# Reshaping a minibinder against a fungal hydrophobic surface binding protein

Our target is a protein from the Mycosphaerellaceae fungi that contains a hydrophobic surface binding protein A domain. The site is a long, largely nonpolar surface formed by several helices and a loop, with polar and charged residues along the way.

Here is the target, which may be just one domain of the protein: MRGLTLLLLAPFALASPIQKRATAQDVNNDITGIDRAVRKLTAAVSAYQGGIQESEPVFAAALGIHAINRKGYADANAAPSFTSAESKAIVDNVNDSVGVSIPEGVKVIEAKKPLFDDADLTSVVKATIDLLKTDHETFLL

We start from a 68-residue minibinder, two helices joined by a loop: MSSFSSSSSSSSSFFVFLLDILVFAFKNLVQIAKKPFPSSKEIDKKLKKAKKKYKELMKKKRKLMKEV

Co-folded model of the target and the binder:
Amino acid sequence: MRGLTLLLLAPFALASPIQKRATAQDVNNDITGIDRAVRKLTAAVSAYQGGIQESEPVFAAALGIHAINRKGYADANAAPSFTSAESKAIVDNVNDSVGVSIPEGVKVIEAKKPLFDDADLTSVVKATIDLLKTDHETFLL
Amino acid sequence: MSSFSSSSSSSSSFFVFLLDILVFAFKNLVQIAKKPFPSSKEIDKKLKKAKKKYKELMKKKRKLMKEV
């Protein structure tokens, strides 16, 4: 219990953030992170040429978006009311980042529809869809 | 007849999963953006723009999935 474990607890004190509550900046950074994850998915889809095993990077990138989206939802729920300037920055970031990258991602996925239809991952995707549906109902109450 | 007749060009679960990930992420981001904030005409207009884009994405998703 002593030794390296105590040293790791010392970084807790060093990293003990008085400012580590969810803030407007945290939420805004989460939006930027989701945009980057969407662009990563789009790149993986653009590189995809078909095949079941070759679809793994696409599937992994999609799960990465969902994970960051869950963090953004949690931070937004933990955040206090924002100032008008903070609200404007958040809405502007949504419109200017994910509001551009997500429609672009949909277009790229649409263009690859025949390859995805040929890649039969139905059972794995079905289990993941059930998890996503549960999160959707929870997040948007 | 030696080939299976495909009754539809229905979308695969994988294709639907990818669309759902993106549309759900955007819906969540719109909900985050509309959390109780001090309102102004400028912010409400920008939020309406994001909501309109979400509705357009949902319509496109439904069209792409509904090929029967």

The structures and the changes in binding all come from computer predictions, and none has been measured. We compare each variant with the parent sequence, meaning the best design up to that point.

## Around the binder's loop

Let's begin with Lys27Tyr/Pro38Glu. The binder's Lys27 hydrogen-bonds to the target's His136, while Pro38, in the loop, just grazes the target's Phe82 and Ser84. With both mutations introduced, predicted affinity holds steady. Neither new residue keeps a consistent contact, which suggests that the bond to His136 is dispensable. We keep the parent sequence.

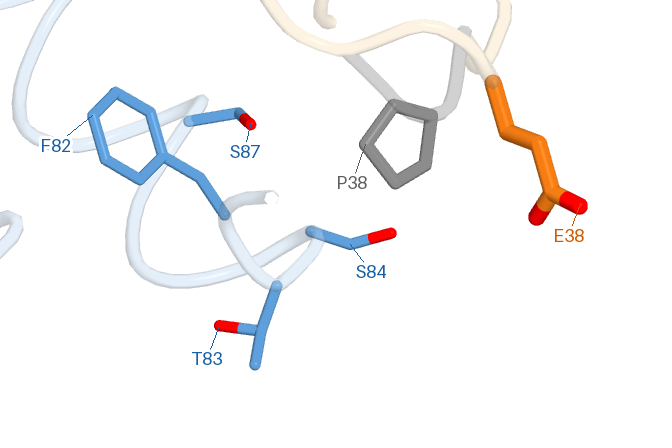
Pro38Glu beside target Phe82, Thr83, Ser84 and Ser87, with the old side chain in gray, the new one in orange and the target's residues in blue. Dashes in these pictures mark polar contacts in a single prediction; the text goes by what most predictions agree on, which may be fewer bonds.

Next is Leu47Met, on the second helix, where the leucine only brushes the target's Val91. The binder bearing it is predicted to stick about as well as the parent sequence. Methionine settles against Val91, but the binder's Leu29 lets go of the target's Val94. It may be an even trade, and we leave it behind.

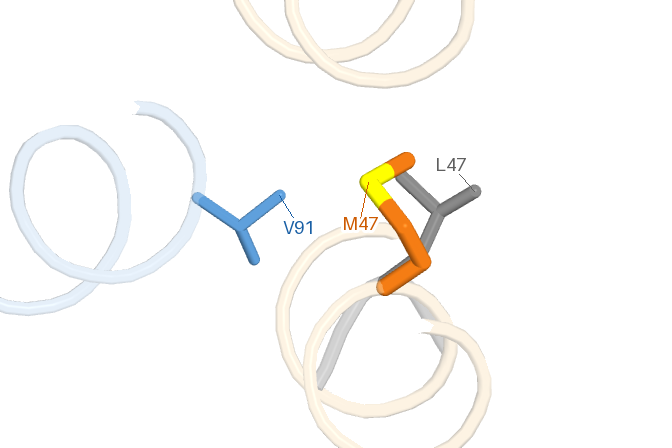
Leu47Met beside target Val91.

## The nonpolar face of the first helix

Now take Phe14Leu/Leu22Asp. Phe14 lies among target residues that include Val58, Phe59, Phe116 and Leu121, and Leu22 among the target's Val38, Leu41, Val106 and Ile109. The pair makes for a worse binder in the prediction. This variant cannot be placed on the target with confidence, so we have no new contacts to read. Burying a charge at position 22 is a plausible cost, though the smaller side chain at 14 could matter too.

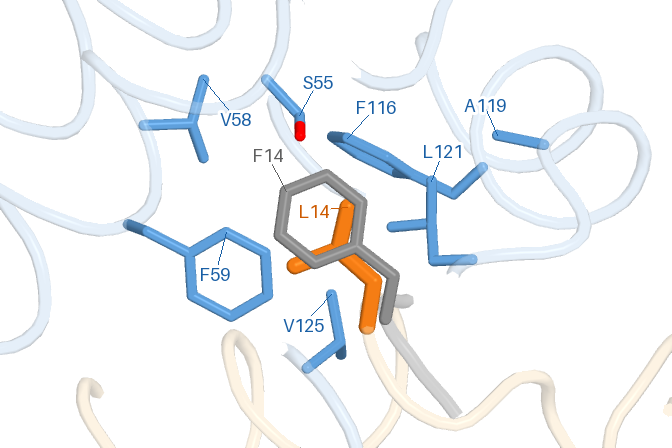
Phe14Leu among target residues including Val58, Phe59, Phe116, Leu121 and Val125.

## The middle of the second helix

Lys49Leu replaces a lysine that rests against the target's Asn95. It seems to enhance predicted affinity, and it enters the parent sequence. Leucine keeps that contact, and the backbone of the neighbouring Ala50 gains a hydrogen bond to Asn95. The binder's Phe26 also reaches the target's Val94. Leucine favors helices and carries no charge, so perhaps it helps this stretch seat against the target.

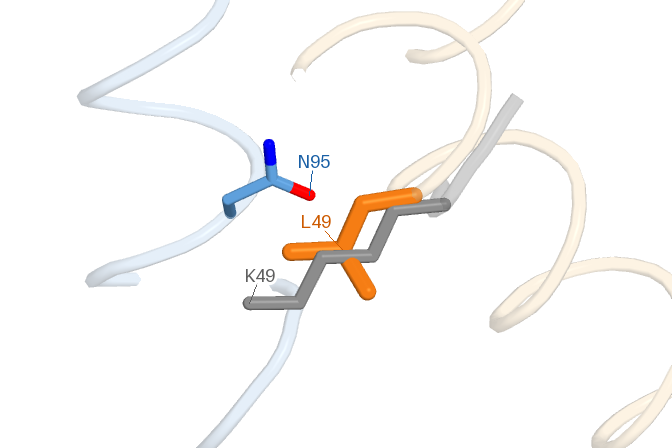
Lys49Leu beside target Asn95.

## The aromatic pair on the first helix

What about Phe14Trp? Remember that Phe14 sits in a mostly nonpolar patch, touching the target's Ser55, Val58, Phe59, Phe116, Leu121 and Val125. With tryptophan introduced, computed affinity falls. The new ring keeps all these partners except Val125, while the binder's Phe17 and Ile21 also lose some packing. The likely reading is that extra bulk nudges the helix out of place.

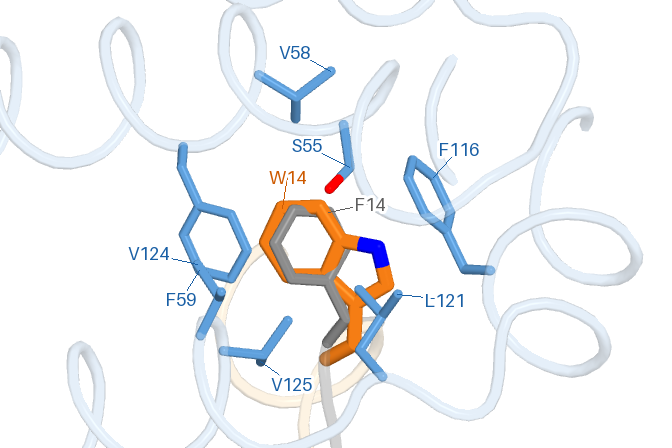
Phe14Trp among target residues including Ser55, Val58, Phe59, Phe116 and Val125.

Next door, Phe15His changes a ring that lies against the target's Ile109, Glu110 and Lys113. This binder is predicted to stick far worse than the parent sequence. Histidine retains only Lys113. The binder's Leu19 picks up Ile109, but its Leu22 loses the target's Val106 and Ile109. A smaller, more polar ring probably covers this surface poorly, with effects further along the helix.

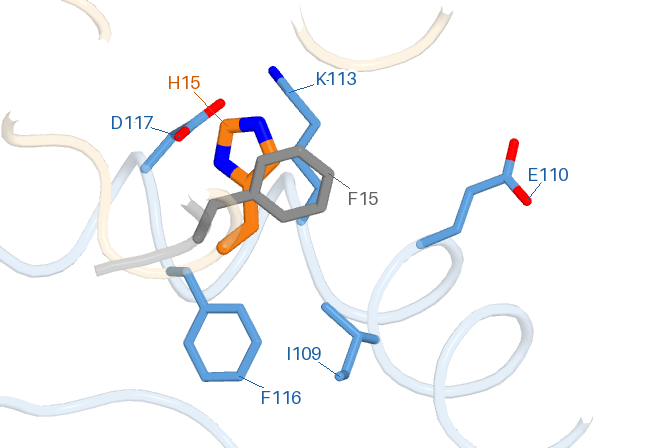
Phe15His with target Ile109, Glu110, Lys113, Phe116 and Asp117.

## Where loop meets loop

We turn to Pro36Lys. The proline, in the binder's loop, makes only glancing contact with the target's Ser81 and Phe82. This mutation makes for a better predicted binder, and we carry it forward. Lys36 hydrogen-bonds to the target's backbone at Ala76, Asn77 and Ala79, and its own backbone pairs with that of Phe82.

Why might that help? Proline has no backbone NH to donate, whereas lysine does. Lysine's long, positive side chain also suits the carbonyls left exposed where a target helix ends.

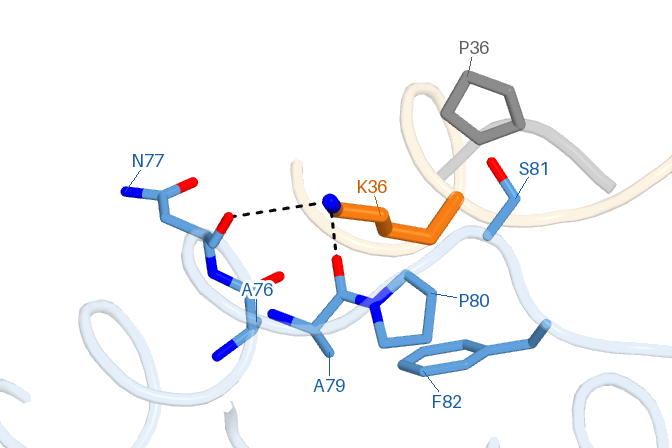
Pro36Lys with target Ala76, Asn77 and the loop from Ala79 to Phe82.

## Further along the second helix

Leu57Phe alters a leucine that leans on the target's Ile102 and Val106. It seems to diminish modelled affinity sharply. The phenylalanine finds no lasting contact, and on the binder's other helix, Leu22 and Phe26 lose some of theirs. The rigid ring may fit badly here and disturb how the two helices lie on the target.

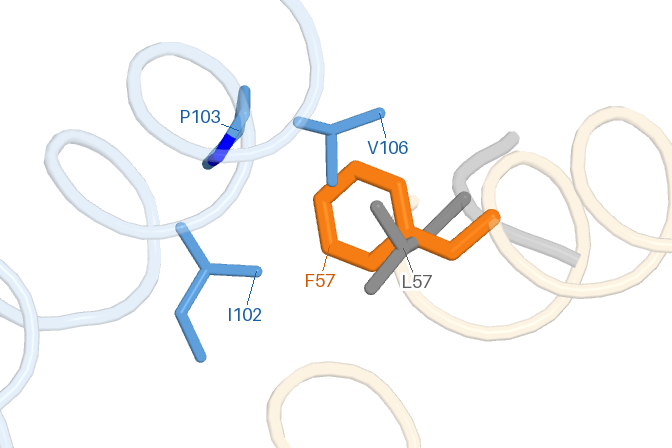
Leu57Phe near target Ile102, Pro103 and Val106.

One turn back we have Lys53Gln. The lysine hydrogen-bonds to the target's backbone at Asn95 and Gly99, and lies against Gly99. With glutamine in its place, predicted affinity falls. Only the hydrogen bond to Gly99 survives, so the shorter, neutral side chain apparently cannot bridge both sites.

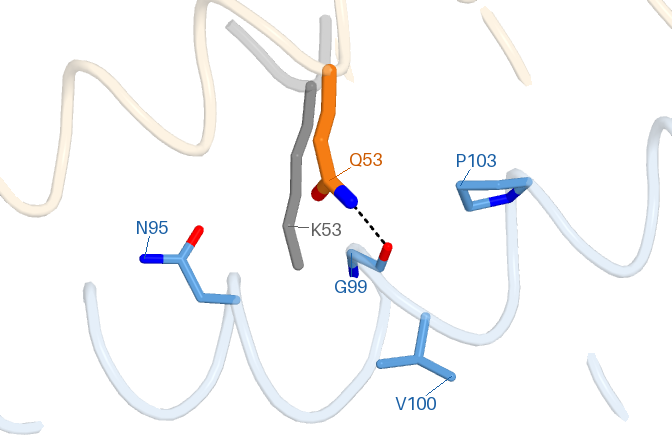
Lys53Gln with target Asn95, Gly99, Val100 and Pro103.

## The helix ends flanking the loop

Consider Leu29Phe, late in the first helix, where the leucine touches the target's Ile31 and Val98. We can expect this binder to stick about as well as the parent sequence, which stays as it is. The ring moves over to the target's Ile90, Val91 and Val94, apparently swapping one nonpolar patch for another with little net gain.

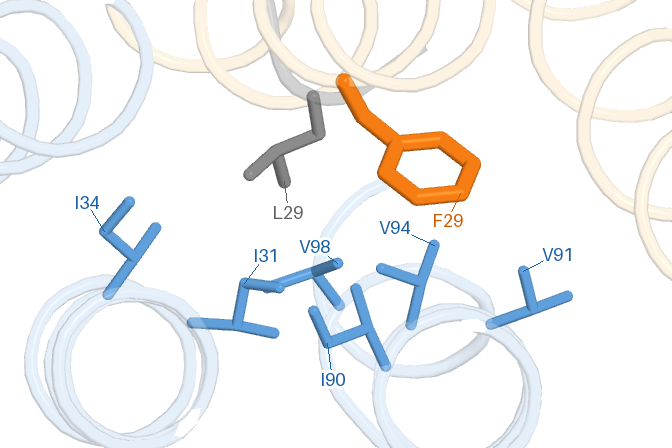
Leu29Phe among target Ile31, Ile34, Ile90, Val91, Val94 and Val98.

Leu29Ser/Ile43Val changes that same leucine together with Ile43, which meets the target's Ser84 and Ser87 from the second helix. The pair makes for a better binder in the prediction, and both mutations join the parent sequence. Ser29 touches the target's Val94, and Val43 its Ser87 and Lys88. Notice the neighbours, too: the binder's Ile32 gains the target's Ile31 and Gly72, and its Ala33 gains Val91. Smaller side chains may let this end sit closer, though we cannot credit either mutation alone.

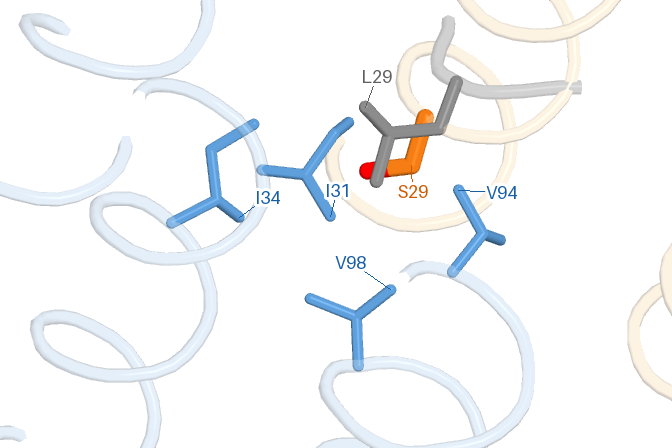
Leu29Ser with target Ile31, Ile34, Val94 and Val98.

Then comes Ser29Asn/Lys36Pro. Ser29 touches the target's Val94, and Lys36 hydrogen-bonds to the target's loop at Ala79 and Phe82. The pair seems to diminish predicted affinity greatly. Asn29 reaches the target's Val94 and Val98, while Pro36 rests on its Phe82 and Ser87 with no hydrogen bonds. The binder's Lys35 also loses its bond to the target's Asn77. Undoing the loop's bonds is the likely cost, given what Pro36Lys does alone, but asparagine may contribute.

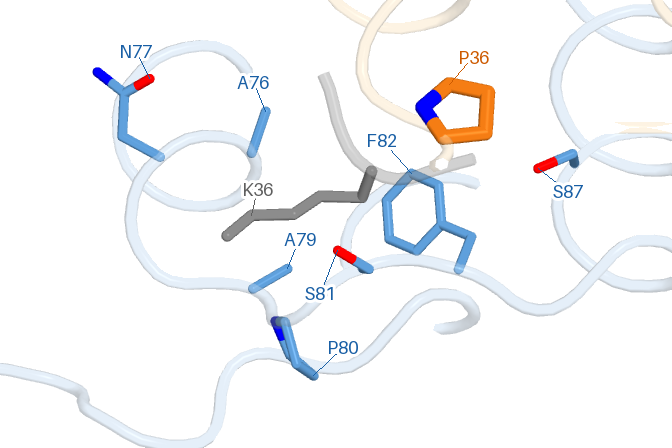
Lys36Pro with target residues including Asn77, Ala79, Ser81, Phe82 and Ser87.

## Across both helices and the loop

Now look at Ile21Leu/Phe37Arg. Ile21, midway along the first helix, touches the target's Ile65, and Phe37, in the loop, touches its Ser87. With these introduced, computed affinity rises, and we keep both. Leu21 reaches the target's Ala62 as well as Ile65. Arg37 hardly meets Ser87, but the binder's Lys35 now lies against the target's Ala76 and Asn77. Leucine's shape may fit better, or arginine may suit an exposed loop position. This variant cannot tell us which.

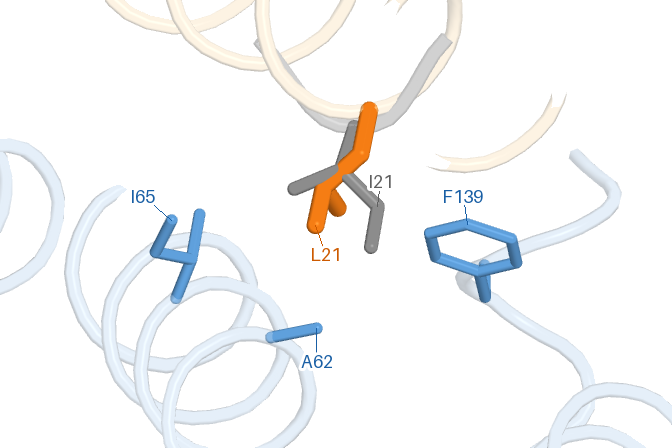
Ile21Leu with target Ala62, Ile65 and Phe139.

In Ala33Val/Leu57Phe, the old alanine touches the target's Val91 and the old leucine its Ile102. The binder bearing both mutations is predicted to stick worse than the parent sequence. Val33 adds the target's Ile90, and this time Phe57 does reach Ile102 and Val106. Yet the binder's Leu22, while gaining Ile102, loses the target's Leu41, Gly105 and Val106. Added bulk may buy local contact at the expense of a well-seated leucine.

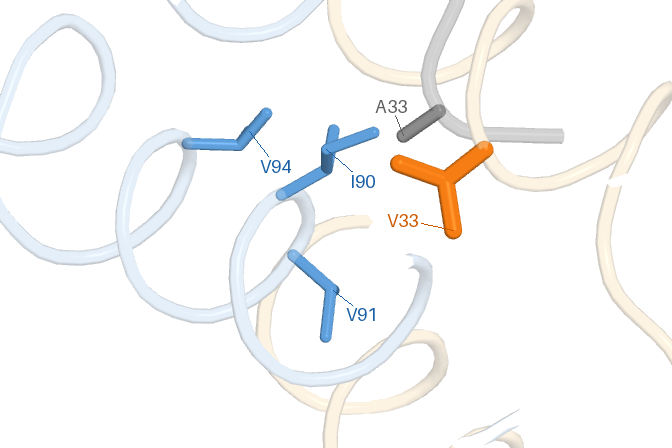
Ala33Val with target Ile90, Val91 and Val94.

## Position 15 and the second helix

Phe15Asp/Lys53His changes the ring lying on the target's Ile109 and Lys113, along with the lysine bonded to the backbone of its Asn95. The prediction is a far worse binder. Asp15 forms a salt bridge with Lys113, but it gives up Ile109 and sits near the target's negatively charged Asp117. His53 scarcely reaches Asn95. Lost packing, charge repulsion and the missing hydrogen bond could all play a part.

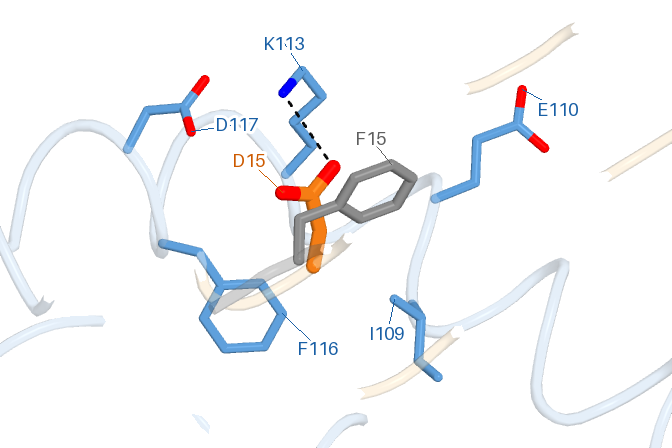
Phe15Asp with target Ile109, Glu110, Lys113, Phe116 and Asp117.

Phe15Tyr/Val43Phe adds a hydroxyl to that same ring and replaces the valine that touches the target's Ser84, Ser87 and Lys88. This seems to diminish computed affinity by a wide margin. Tyr15 touches the target's Ile109, Glu110, Lys113 and Phe116, and Phe43 its Ser87 and Val91, so the contacts alone don't explain such a drop. A partly buried hydroxyl or crowding at position 43 might be responsible.

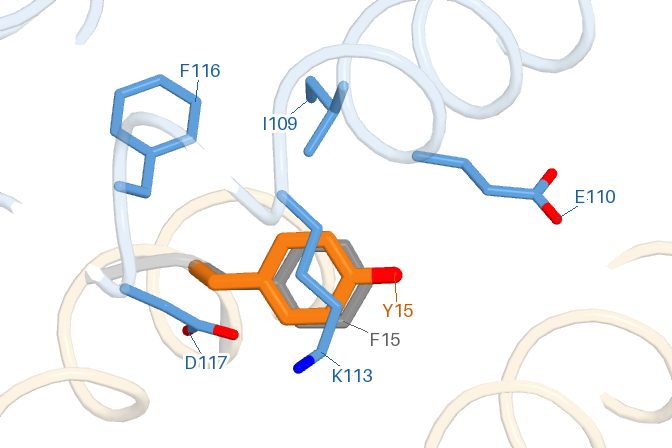
Phe15Tyr with target Ile109, Glu110, Lys113, Phe116 and Asp117.

## The whole interface

The best design, then, carries Ile21Leu/Leu29Ser/Pro36Lys/Phe37Arg/Ile43Val/Lys49Leu. It is predicted to bind far better than the starting design, with a confidently modelled interface.

Here is its sequence: MSSFSSSSSSSSSFFVFLLDLLVFAFKNSVQIAKKKRPSSKEVDKKLKLAKKKYKELMKKKRKLMKEV

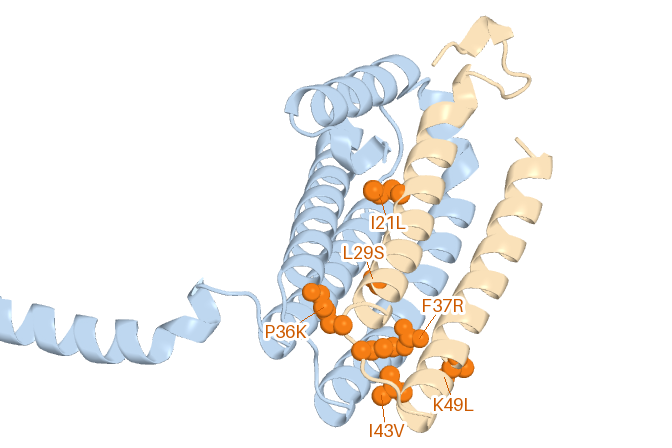
The whole final complex, with the target in pale blue, the binder in pale orange and the side chains that differ from the start as orange spheres.

So what does this target want? The predictions favor a nonpolar face on the binder's first helix, built from Phe14, Phe15, Phe17, Leu18, Leu21, Leu22 and Phe26, with Ser12 and Asn28 hydrogen-bonding to the target's Asp117 and Asn69. Phenylalanine is preferred at 14 and especially at 15, where every variant that replaces it fares far worse.

Around the binder's loop, they favor lysine at 36, able to bond to the target's backbone through both its side chain and its own backbone. They also favor small residues at 29 and 43 as a pair, and arginine at 37 together with leucine at 21. On the second helix, they favor leucine at 49 and lysine at 53 beside the target's Asn95, and leucine at 57. The binder's Lys46 and Lys60, never varied here, supply salt bridges to the target's Asp92 and Glu110.

What the predictions advise against is a polar side chain at 15, proline at 36, a shorter side chain at 53, and a bulkier residue at 14 or 57. On the weaker evidence of paired mutations, they also discourage a charge at 22 and extra bulk at 33 or 43.